# Editing an antibody Fv against a phage head-tail joining protein

The target is a phage head-tail joining protein from Ligilactobacillus. Its site centres on the N-terminal helix and a nearby strand, with adjoining loops and part of a later helix.

Target sequence: MRISAIDVGNIVKTLDEFDNTNTFIMREIPQTILESKKLPFAQITFLGNSPFDYASNFKRGELSESQIDIYVKDNKTGEKLTNSVEKALKNSDFEVYFTDFSTNYEYDFQVLRFRVRRYQIIK

Starting Fv: VH: QVQLVQSGAEVKKPGASVKVSCKASGYTFDIELFNWVRQAPGQGLEWMGDILIDDGETQYDKKFQGRVTMTRDTSISTAYMELSRLRSDDTAVYYCARYLVNEIFSPDGVVWGQGTTVTVSS VL: DIQMTQSPSFLSASVGDRVTITCRASQGVLKGLAWYQQKPEKAPKRLIYAASKLVSGVPSRFSGSGSGTEFTLTISSLQPEDFATYYCQQNLLSPFTFGQGTKLEIK

Here is the predicted structure of the unmutated complex.
């Protein structure tokens, strides 16, 4: 459900570093943001739904998957934000199942990626 | 100035259904999330659920699960909330509120309808 | 479900006073909290989102703080137009519950 990506984006916006001006939920990062190099900023992408049976008997559901991309200036900031994001998601109904930390050499950004999922009963 | 206009007041008997409409004016390039909130006389606000208007995805408070249906008609920019098997304690003002997911800090990022009074009496 | 409890339920104060309203969540909600103002027979108006971030156009005398389970709304210098009922709402986990409200009367 695409609503899960909105909920993920709202969790990211509870962090001090993020608000409506630097968090892009299911939309492209503005070119002006990329060119300004004003860091940090975040993008939330809905990845889709997968069928999932919680138990073999009665419960049917789906996993809703989203990606969080966080752009930072350096590794130190990246490590701090990784801890903040994981802590925020641990207090939610989302599970982090993939993390990545890499460099975007075109803009010289450090990029944190999180893939998160939430189980939902669809009866 | 952006406005949400809701349908008029309704008087219903117990066991009936009511369908409240909420029409948004204007056009947007952002994702619209419509919330439904009710307020019984002299009481506080109660969140009922929301609907993502472009694809119709919904979340409901489990308190209303099975009695509430939220729908939309994108051709006329209108959200709907239908509540079935009405009881006297469903008497309330029903509000819609539209959120622009990426622009909630702007003056028009969150707007409320004027409310719809639903009275359930025998 | 996360219960939201406001205190006080009723508050009377004079113009110019500093007013503080508190909101407690039954479990941690990070900064996923909004504050609303509702005047009689009107729809609610959002004042603050993300616990502390002021909505554009809201007077700067309004401020919010807190994280986790305890939150405050402060009006630094109360004005006559601030007579209203104030609600907190957690918006971290569905259902997005409201507090019971704080009615503010101005002496």
């Amino acid at each position: 459900m695409r609503i899960s990506a909105i909920d993920v984006g709202n969790i990211v916006k509870t962090l001090d570093e993020f608000d409506n001006t630097n968090t892009f939920i299911m939309r492209e990062i503005p070119q002006t943001i990329l060119e300004s190099k004003k860091l940090p900023f975040a993008q939330i992408t809905f990845l889709g739904n997968s069928p999932f049976d919680y138990a073999s008997n009665f419960k049917r559901g789906e996993l809703s998957e989203s990606q969080i991309d966080i752009y930072v200036k350096d590794n130190k900031t990246g490590e701090k934000l990784t801890n903040s994001v994981e802590k925020a998601l641990k207090n939610s109904d989302f599970e982090v199942y993939f993390t990545d930390f890499s460099t975007n050499y075109e803009y010289d950004f450090q990029v944190l990626r999180f893939r998160v999922r939430r189980y939902q009963i669809i009866k | 100035q952006v406005q949400l206009v809701q349908s008029g007041a309704e008087v219903k008997k117990p066991g009936a259904s009511v369908k409240v409409s909420c029409k948004a004016s204007g056009y947007t390039f952002d994702i619209e999330l419509f919330n439904w909130v009710r307020q019984a006389p002299g009481q506080g606000l109660e969140w009922m659920g929301d609907i993502l208007i472009d694809d119709g995805e919904t979340q409901y408070d489990k308190k209303f699960q099975g009695r509430v249906t939220m729908t939309r008609d994108t051709s006329i920019s209108t959200a709907y909330m239908e509540l079935s098997r009405l009881r006297s304690d469903d008497t309330a003002v029903y509000y819609c509120a539209r959120y622009l997911v990426n622009e909630i800090f702007s003056p028009d990022g969150v707007v409320w309808g004027q409310g719809t009074t639903v009275t359930v009496s025998s | 479900d996360i219960q939201m409890t406001q205190s006080p339920s009723f508050l009377s104060a004079s113009v110019g006073d500093r007013v503080t309203i508190t909101c407690r969540a039954s479990q941690g909600v990070l900064k996923g909290l909004a504050w609303y103002q509702q005047k009689p027979e009107k729809a609610p108006k959002r004042l603050i989102y993300a616990a502390s971030k002021l909505v554009s156009g809201v007077p700067s005398r309004f401020s919010g703080s807190g994280s986790g389970t305890e939150f405050t709304l402060t009006i630094s210098s109360l004005q006559p137009e601030d007579f209203a009922t104030y609600y907190c709402q957690q918006n971290l986990l569905s259902p997005f519950t409201f507090g019971q409200g704080t009615k503010l009367e101005i002496k």

All structures and binding outcomes here are computed, not measured. Numbering is sequential along each chain, and binder residues are marked VH or VL. Each variant is made from and compared with the parent, the best design so far.

## 1. VH D30T, N102D and F105R

VH N102 hydrogen-bonds to the backbone of target I25 and packs against target I25 and R27. VH D30 grazes target R27, and VH F105 grazes target N20. Computed binding goes down sharply, and no reliable pose emerges. Losing the asparagine's donor group is a plausible cause, though the edits are not separated.

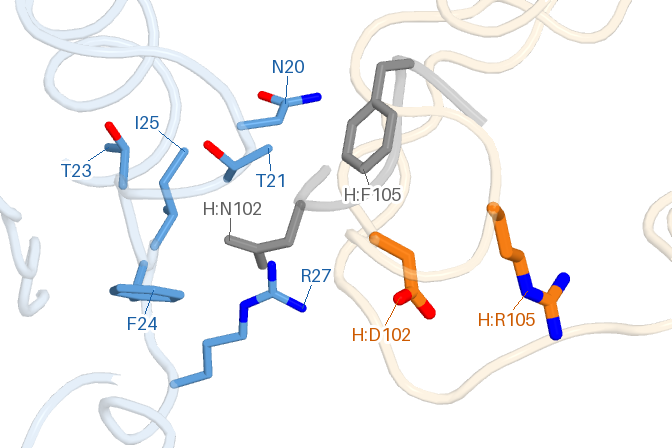
VH N102D and F105R near target N20, I25 and R27, with old side chains gray, new ones orange and target residues blue. Dashes in these pictures mark polar contacts in a single prediction; a bond that most other predictions lack is treated as absent in the text.

## 2. VH I104N and F105T, VL L93Y

VH I104 and F105 brush target K13 and N20 respectively, while VL L93 rests on target S92. The combination is predicted to be harmful. VH N104 hydrogen-bonds to target N20, VH T105 packs there, and VL Y93 adds a bond to the backbone of target N91. These polar contacts may not repay the loss of hydrophobic bulk in CDR-H3.

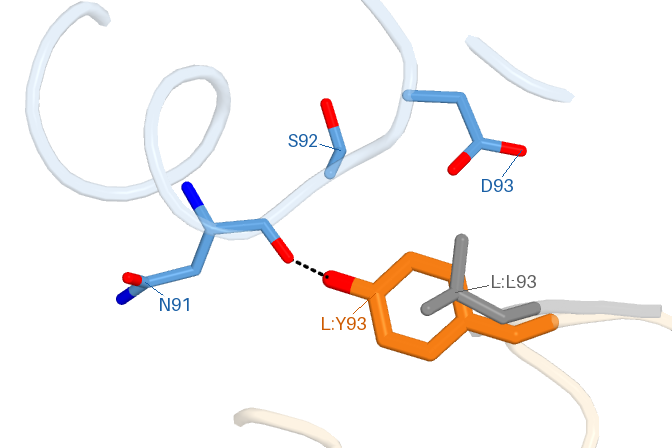
VL L93Y beside target N91, S92 and D93.

## 3. VH D30S and E57L, VL K53Y

VH D30 skims target R27, VH E57 lies against target R2, and VL K53 has no lasting contact. Computed binding goes down. VH L57 meets target I3 instead, and the other new residues stay off the target. Removing two acids near target arginines may weaken electrostatic attraction.

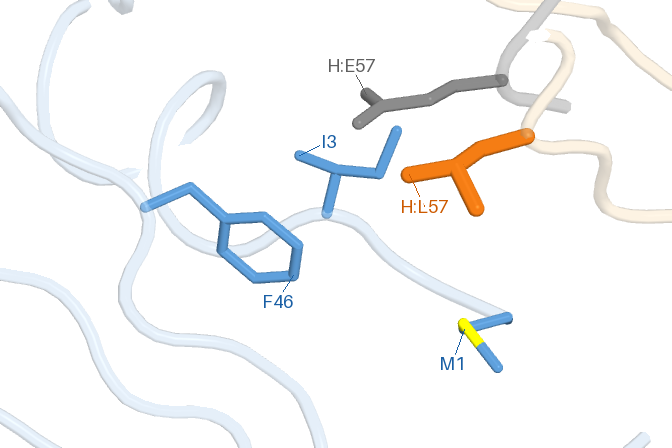
VH E57L near target M1, I3 and F46, with the parent overlaid on the variant's pose.

## 4. VH E103P

VH E103, in CDR-H3, only grazes target N20. Proline is predicted to be harmful. It packs against that residue and VH I104 reaches target F24, but the pose moves. Proline's restricted backbone may bend the loop unfavorably.

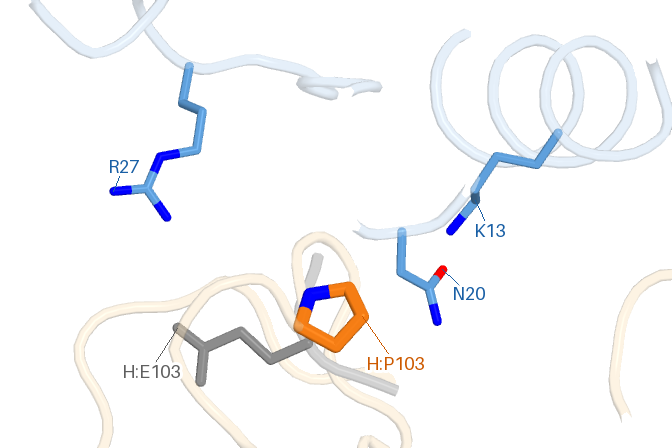
VH E103P with target K13, N20 and R27.

## 5. VH L52W

VH L52, in CDR-H2, sits against target I3 and I6 on the first helix. Computed binding goes down steeply. The model cannot place the Fv with confidence, which suggests that the indole is too large for this spot.

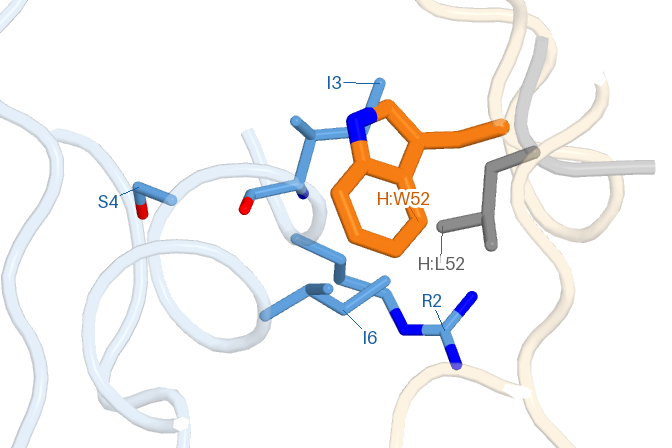
VH L52W overlaid on the parent's pose, near target R2, I3 and I6.

## 6. VH D54E and E103W, VL Y49Q

VH E103 lightly touches target N20, while VH D54 in CDR-H2 and VL Y49 in the framework make no steady contact. The set is predicted to be helpful, and all three edits pass into the new parent. Only VH W103 engages the target, packing against its N20. The broad ring probably covers this loop better than glutamate does, but this variant alone cannot assign credit.

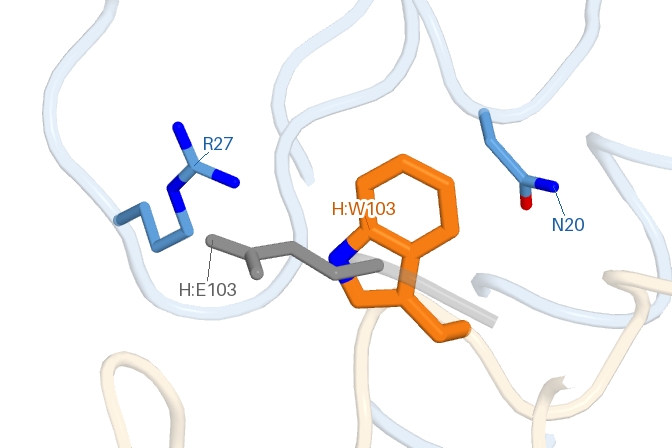
VH E103W beside target N20 and R27.

## 7. VH F29D

VH F29, in CDR-H1, has no persistent target contact. The edit is predicted to be very harmful, leaving no dependable pose. Phenylalanine here usually points into the antibody, so a charge may unsettle the loop.

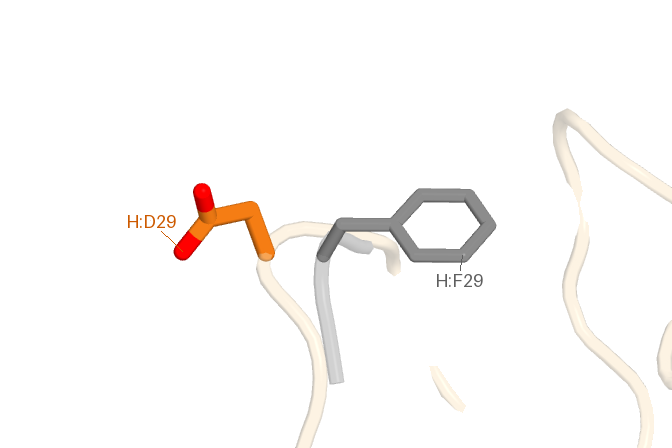
VH F29D, with no target residue near enough to draw.

## 8. VH W103E

This edit restores glutamate where VH W103 lies against target N20. Computed binding goes down. VH E103 merely brushes target K13, N20 and R27, and VH F105 loses its packing against target N10. This isolates tryptophan as a contributor, probably through its own packing and support for the loop.

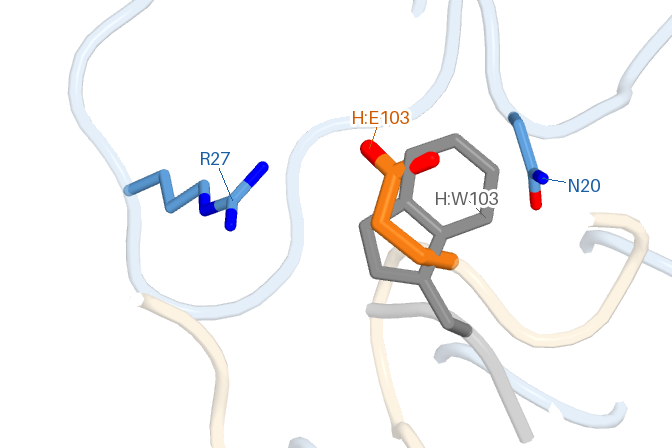
VH W103E beside target N20 and R27.

## 9. VL F96Y

VL F96, in CDR-L3, just reaches target N10. Adding a hydroxyl is predicted to be strongly harmful. VL Y96 hydrogen-bonds to target D7, and VH contacts rearrange around target M1 and R2. The contacts do not explain so large a loss, though burying the hydroxyl may be costly.

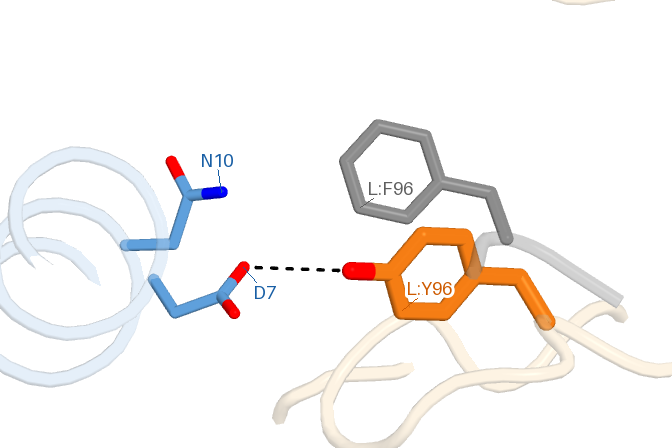
VL F96Y with target D7 and N10.

## 10. VH F29D, E54D and W103E

Of these residues, only VH W103 has a steady partner, target N20. Computed binding goes down. The pose shifts, and salt bridges join VH D29 and D30 to target R27, and VH D54 and D55 to target R2. VH E103 makes only glancing contact, and VH E57 loses its bridge to target R2. The new charge pairs apparently cannot replace what is lost, although VH D29 does allow a pose here.

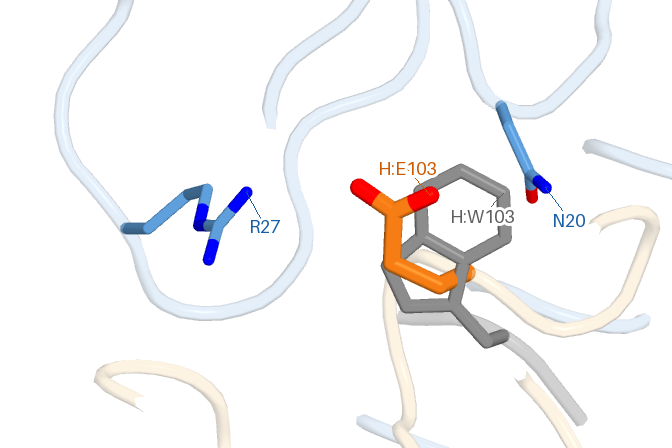
VH W103E near target N20 and R27.

## 11. VL L92Y

VL L92, in CDR-L3, nestles against target N10 and I11. Tyrosine is predicted to be highly harmful, and no trustworthy pose remains. Its long, rigid ring probably fits poorly against the helix.

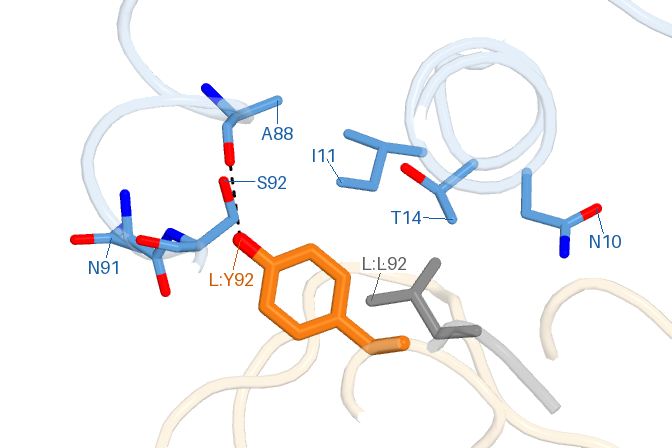
VL L92Y among target N10, I11, T14 and A88.

## 12. VL L30D

VL L30, in CDR-L1, contacts target T14 and A88, spanning two helices. Computed binding goes far down, with no settled pose. Aspartate likely gives up nonpolar packing and puts a charge where nothing balances it.

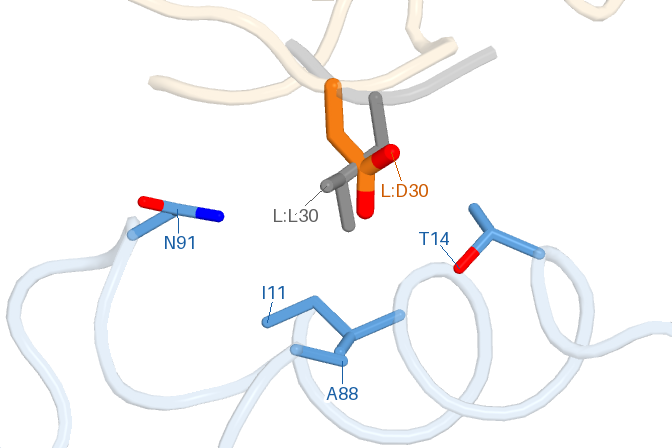
VL L30D overlaid on the parent's pose, near target I11, T14 and A88.

## 13. VH V101A and N102D, VL S94M

VH V101 packs against target I6 and I25, and VH N102 hydrogen-bonds to target K13 and I25. VL S94 touches target M1 and bonds through its backbone to target D7. Together the edits are predicted to be very harmful, and no reliable complex forms in the model. Each alters an interface residue, so any could be responsible.

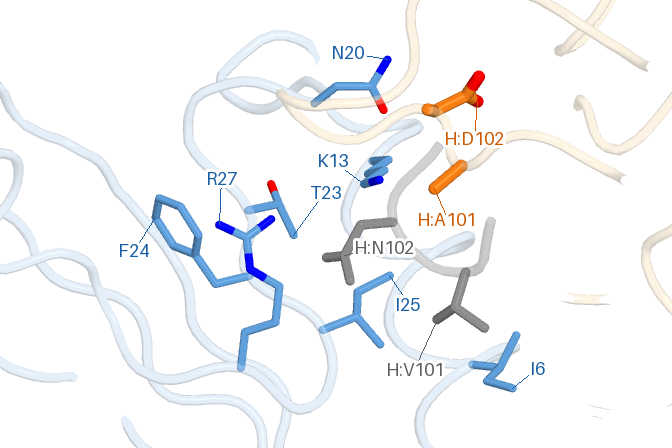
VH N102D and V101A overlaid on the parent's pose, near target I6, K13 and I25.

## 14. VL L30I

An isomer replaces the leucine lying against target T14 and A88. Computed binding goes down sharply, and the pose becomes uncertain. Taken with variant 12, this suggests that leucine's shape matters and hydrophobicity alone is insufficient.

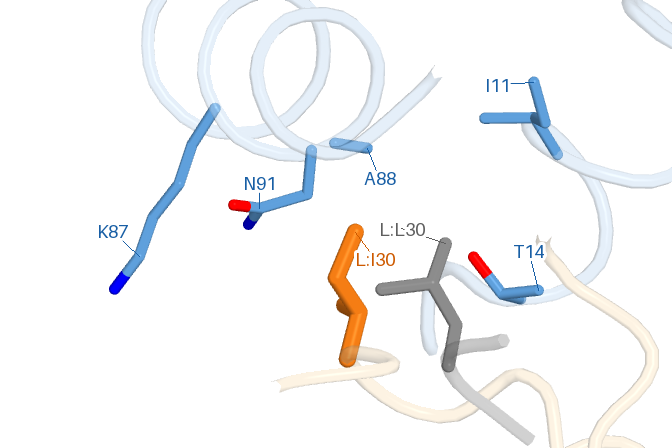
VL L30I among target I11, T14, K87 and A88.

## 15. VH N102V

VH N102 bonds to the backbone of target I25, packs against target I25 and R27, and bonds through its own backbone to target K13. Valine is predicted to be severely harmful, with no convincing pose. Neither valine nor the aspartate of variants 1 and 13 offers a side-chain hydrogen-bond donor, so the amide probably anchors CDR-H3 to the strand.

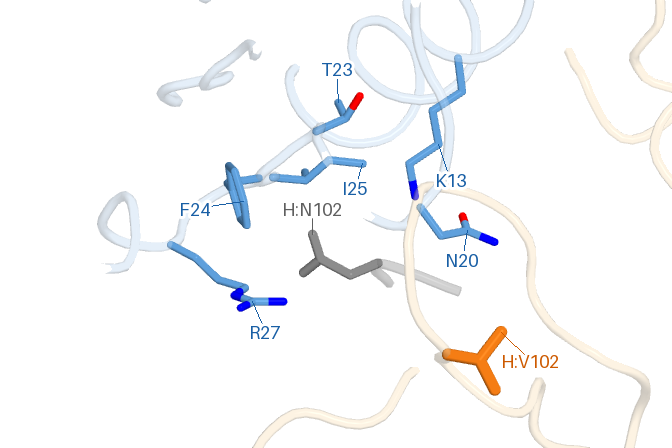
VH N102V overlaid on the parent's pose, near target K13, I25 and R27.

## 16. VH F34I, E54D and W103E

VH F34 and E54 lack steady target contacts, while VH W103 covers target N20. Computed binding goes down. In a shifted pose, VH D54 and D55 form salt bridges with target R2, VH I34 stays off the target, and VH E103 skims target N20 and R27. Losing tryptophan is a likely contributor, given variant 8.

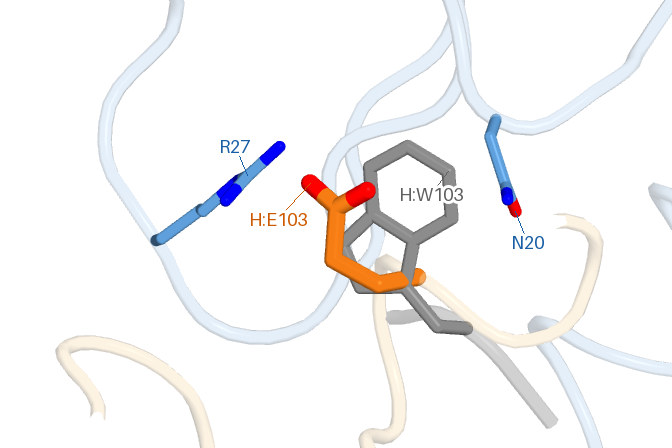
VH W103E with target N20 and R27.

## 17. VL Q49Y

This edit restores the framework tyrosine at VL Q49, which has no steady target contact. Computed binding goes up, and the edit is kept. VL Y49 also stays off the target. Elsewhere, VH D55 takes over the salt bridge to target R2 from VH E57. A similar rearrangement accompanies the loss in variant 9, so the contacts do not explain the gain. Tyrosine may instead support the neighboring loops.

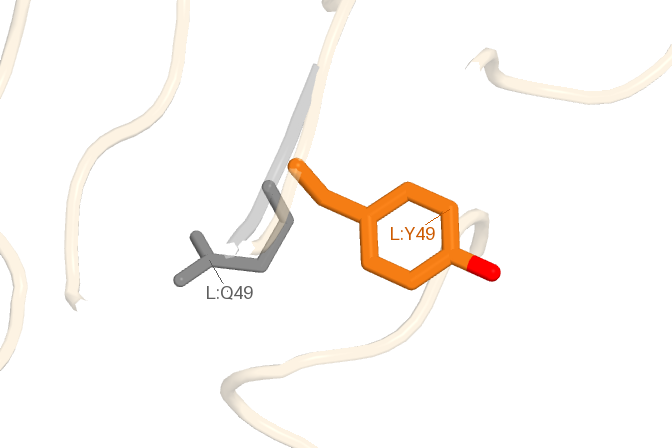
VL Q49Y, with no target residue near enough to draw.

## The final design

Variant 17 is the best overall. It differs from the start by VH D54E and E103W, its computed binding is far higher, and its interface is confidently predicted. VH D54E is never tested alone.

Final Fv: VH: QVQLVQSGAEVKKPGASVKVSCKASGYTFDIELFNWVRQAPGQGLEWMGDILIEDGETQYDKKFQGRVTMTRDTSISTAYMELSRLRSDDTAVYYCARYLVNWIFSPDGVVWGQGTTVTVSS VL: DIQMTQSPSFLSASVGDRVTITCRASQGVLKGLAWYQQKPEKAPKRLIYAASKLVSGVPSRFSGSGSGTEFTLTISSLQPEDFATYYCQQNLLSPFTFGQGTKLEIK

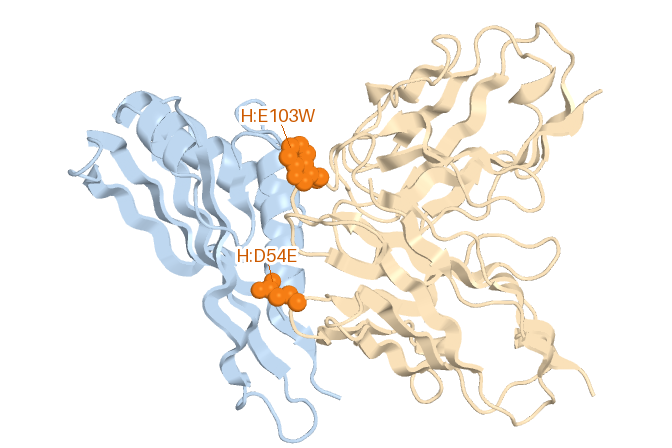
The whole final complex, with the target pale blue, the binder pale orange, and VH D54E and E103W as orange spheres.

## What this target wants

The predictions favor a CDR-H3 that spans helix and strand. VH V101 packs against target I6 and I25, the amide of VH N102 meets the strand backbone, and a broad aromatic at VH 103 covers target N20. VH F105 lies along target N10, K13 and T14.

They also favor leucine at VL 30 against target T14, at VL 92 against target N10 and I11, and at VH 52 near the start of the helix. The CDR-L3 backbone bonds to target D7 and N10, while acidic VH D55 and E57 flank target R2. Away from the interface, they prefer phenylalanine at VH 29 and tyrosine at VL 49.

The predictions argue against larger rings at VH 52 and VL 92, a hydroxyl at VL 96, proline or glutamate at VH 103, and replacing VL L30 or VH N102. They do not reward extra salt bridges or hydrogen bonds gained at the expense of well-fitted packing.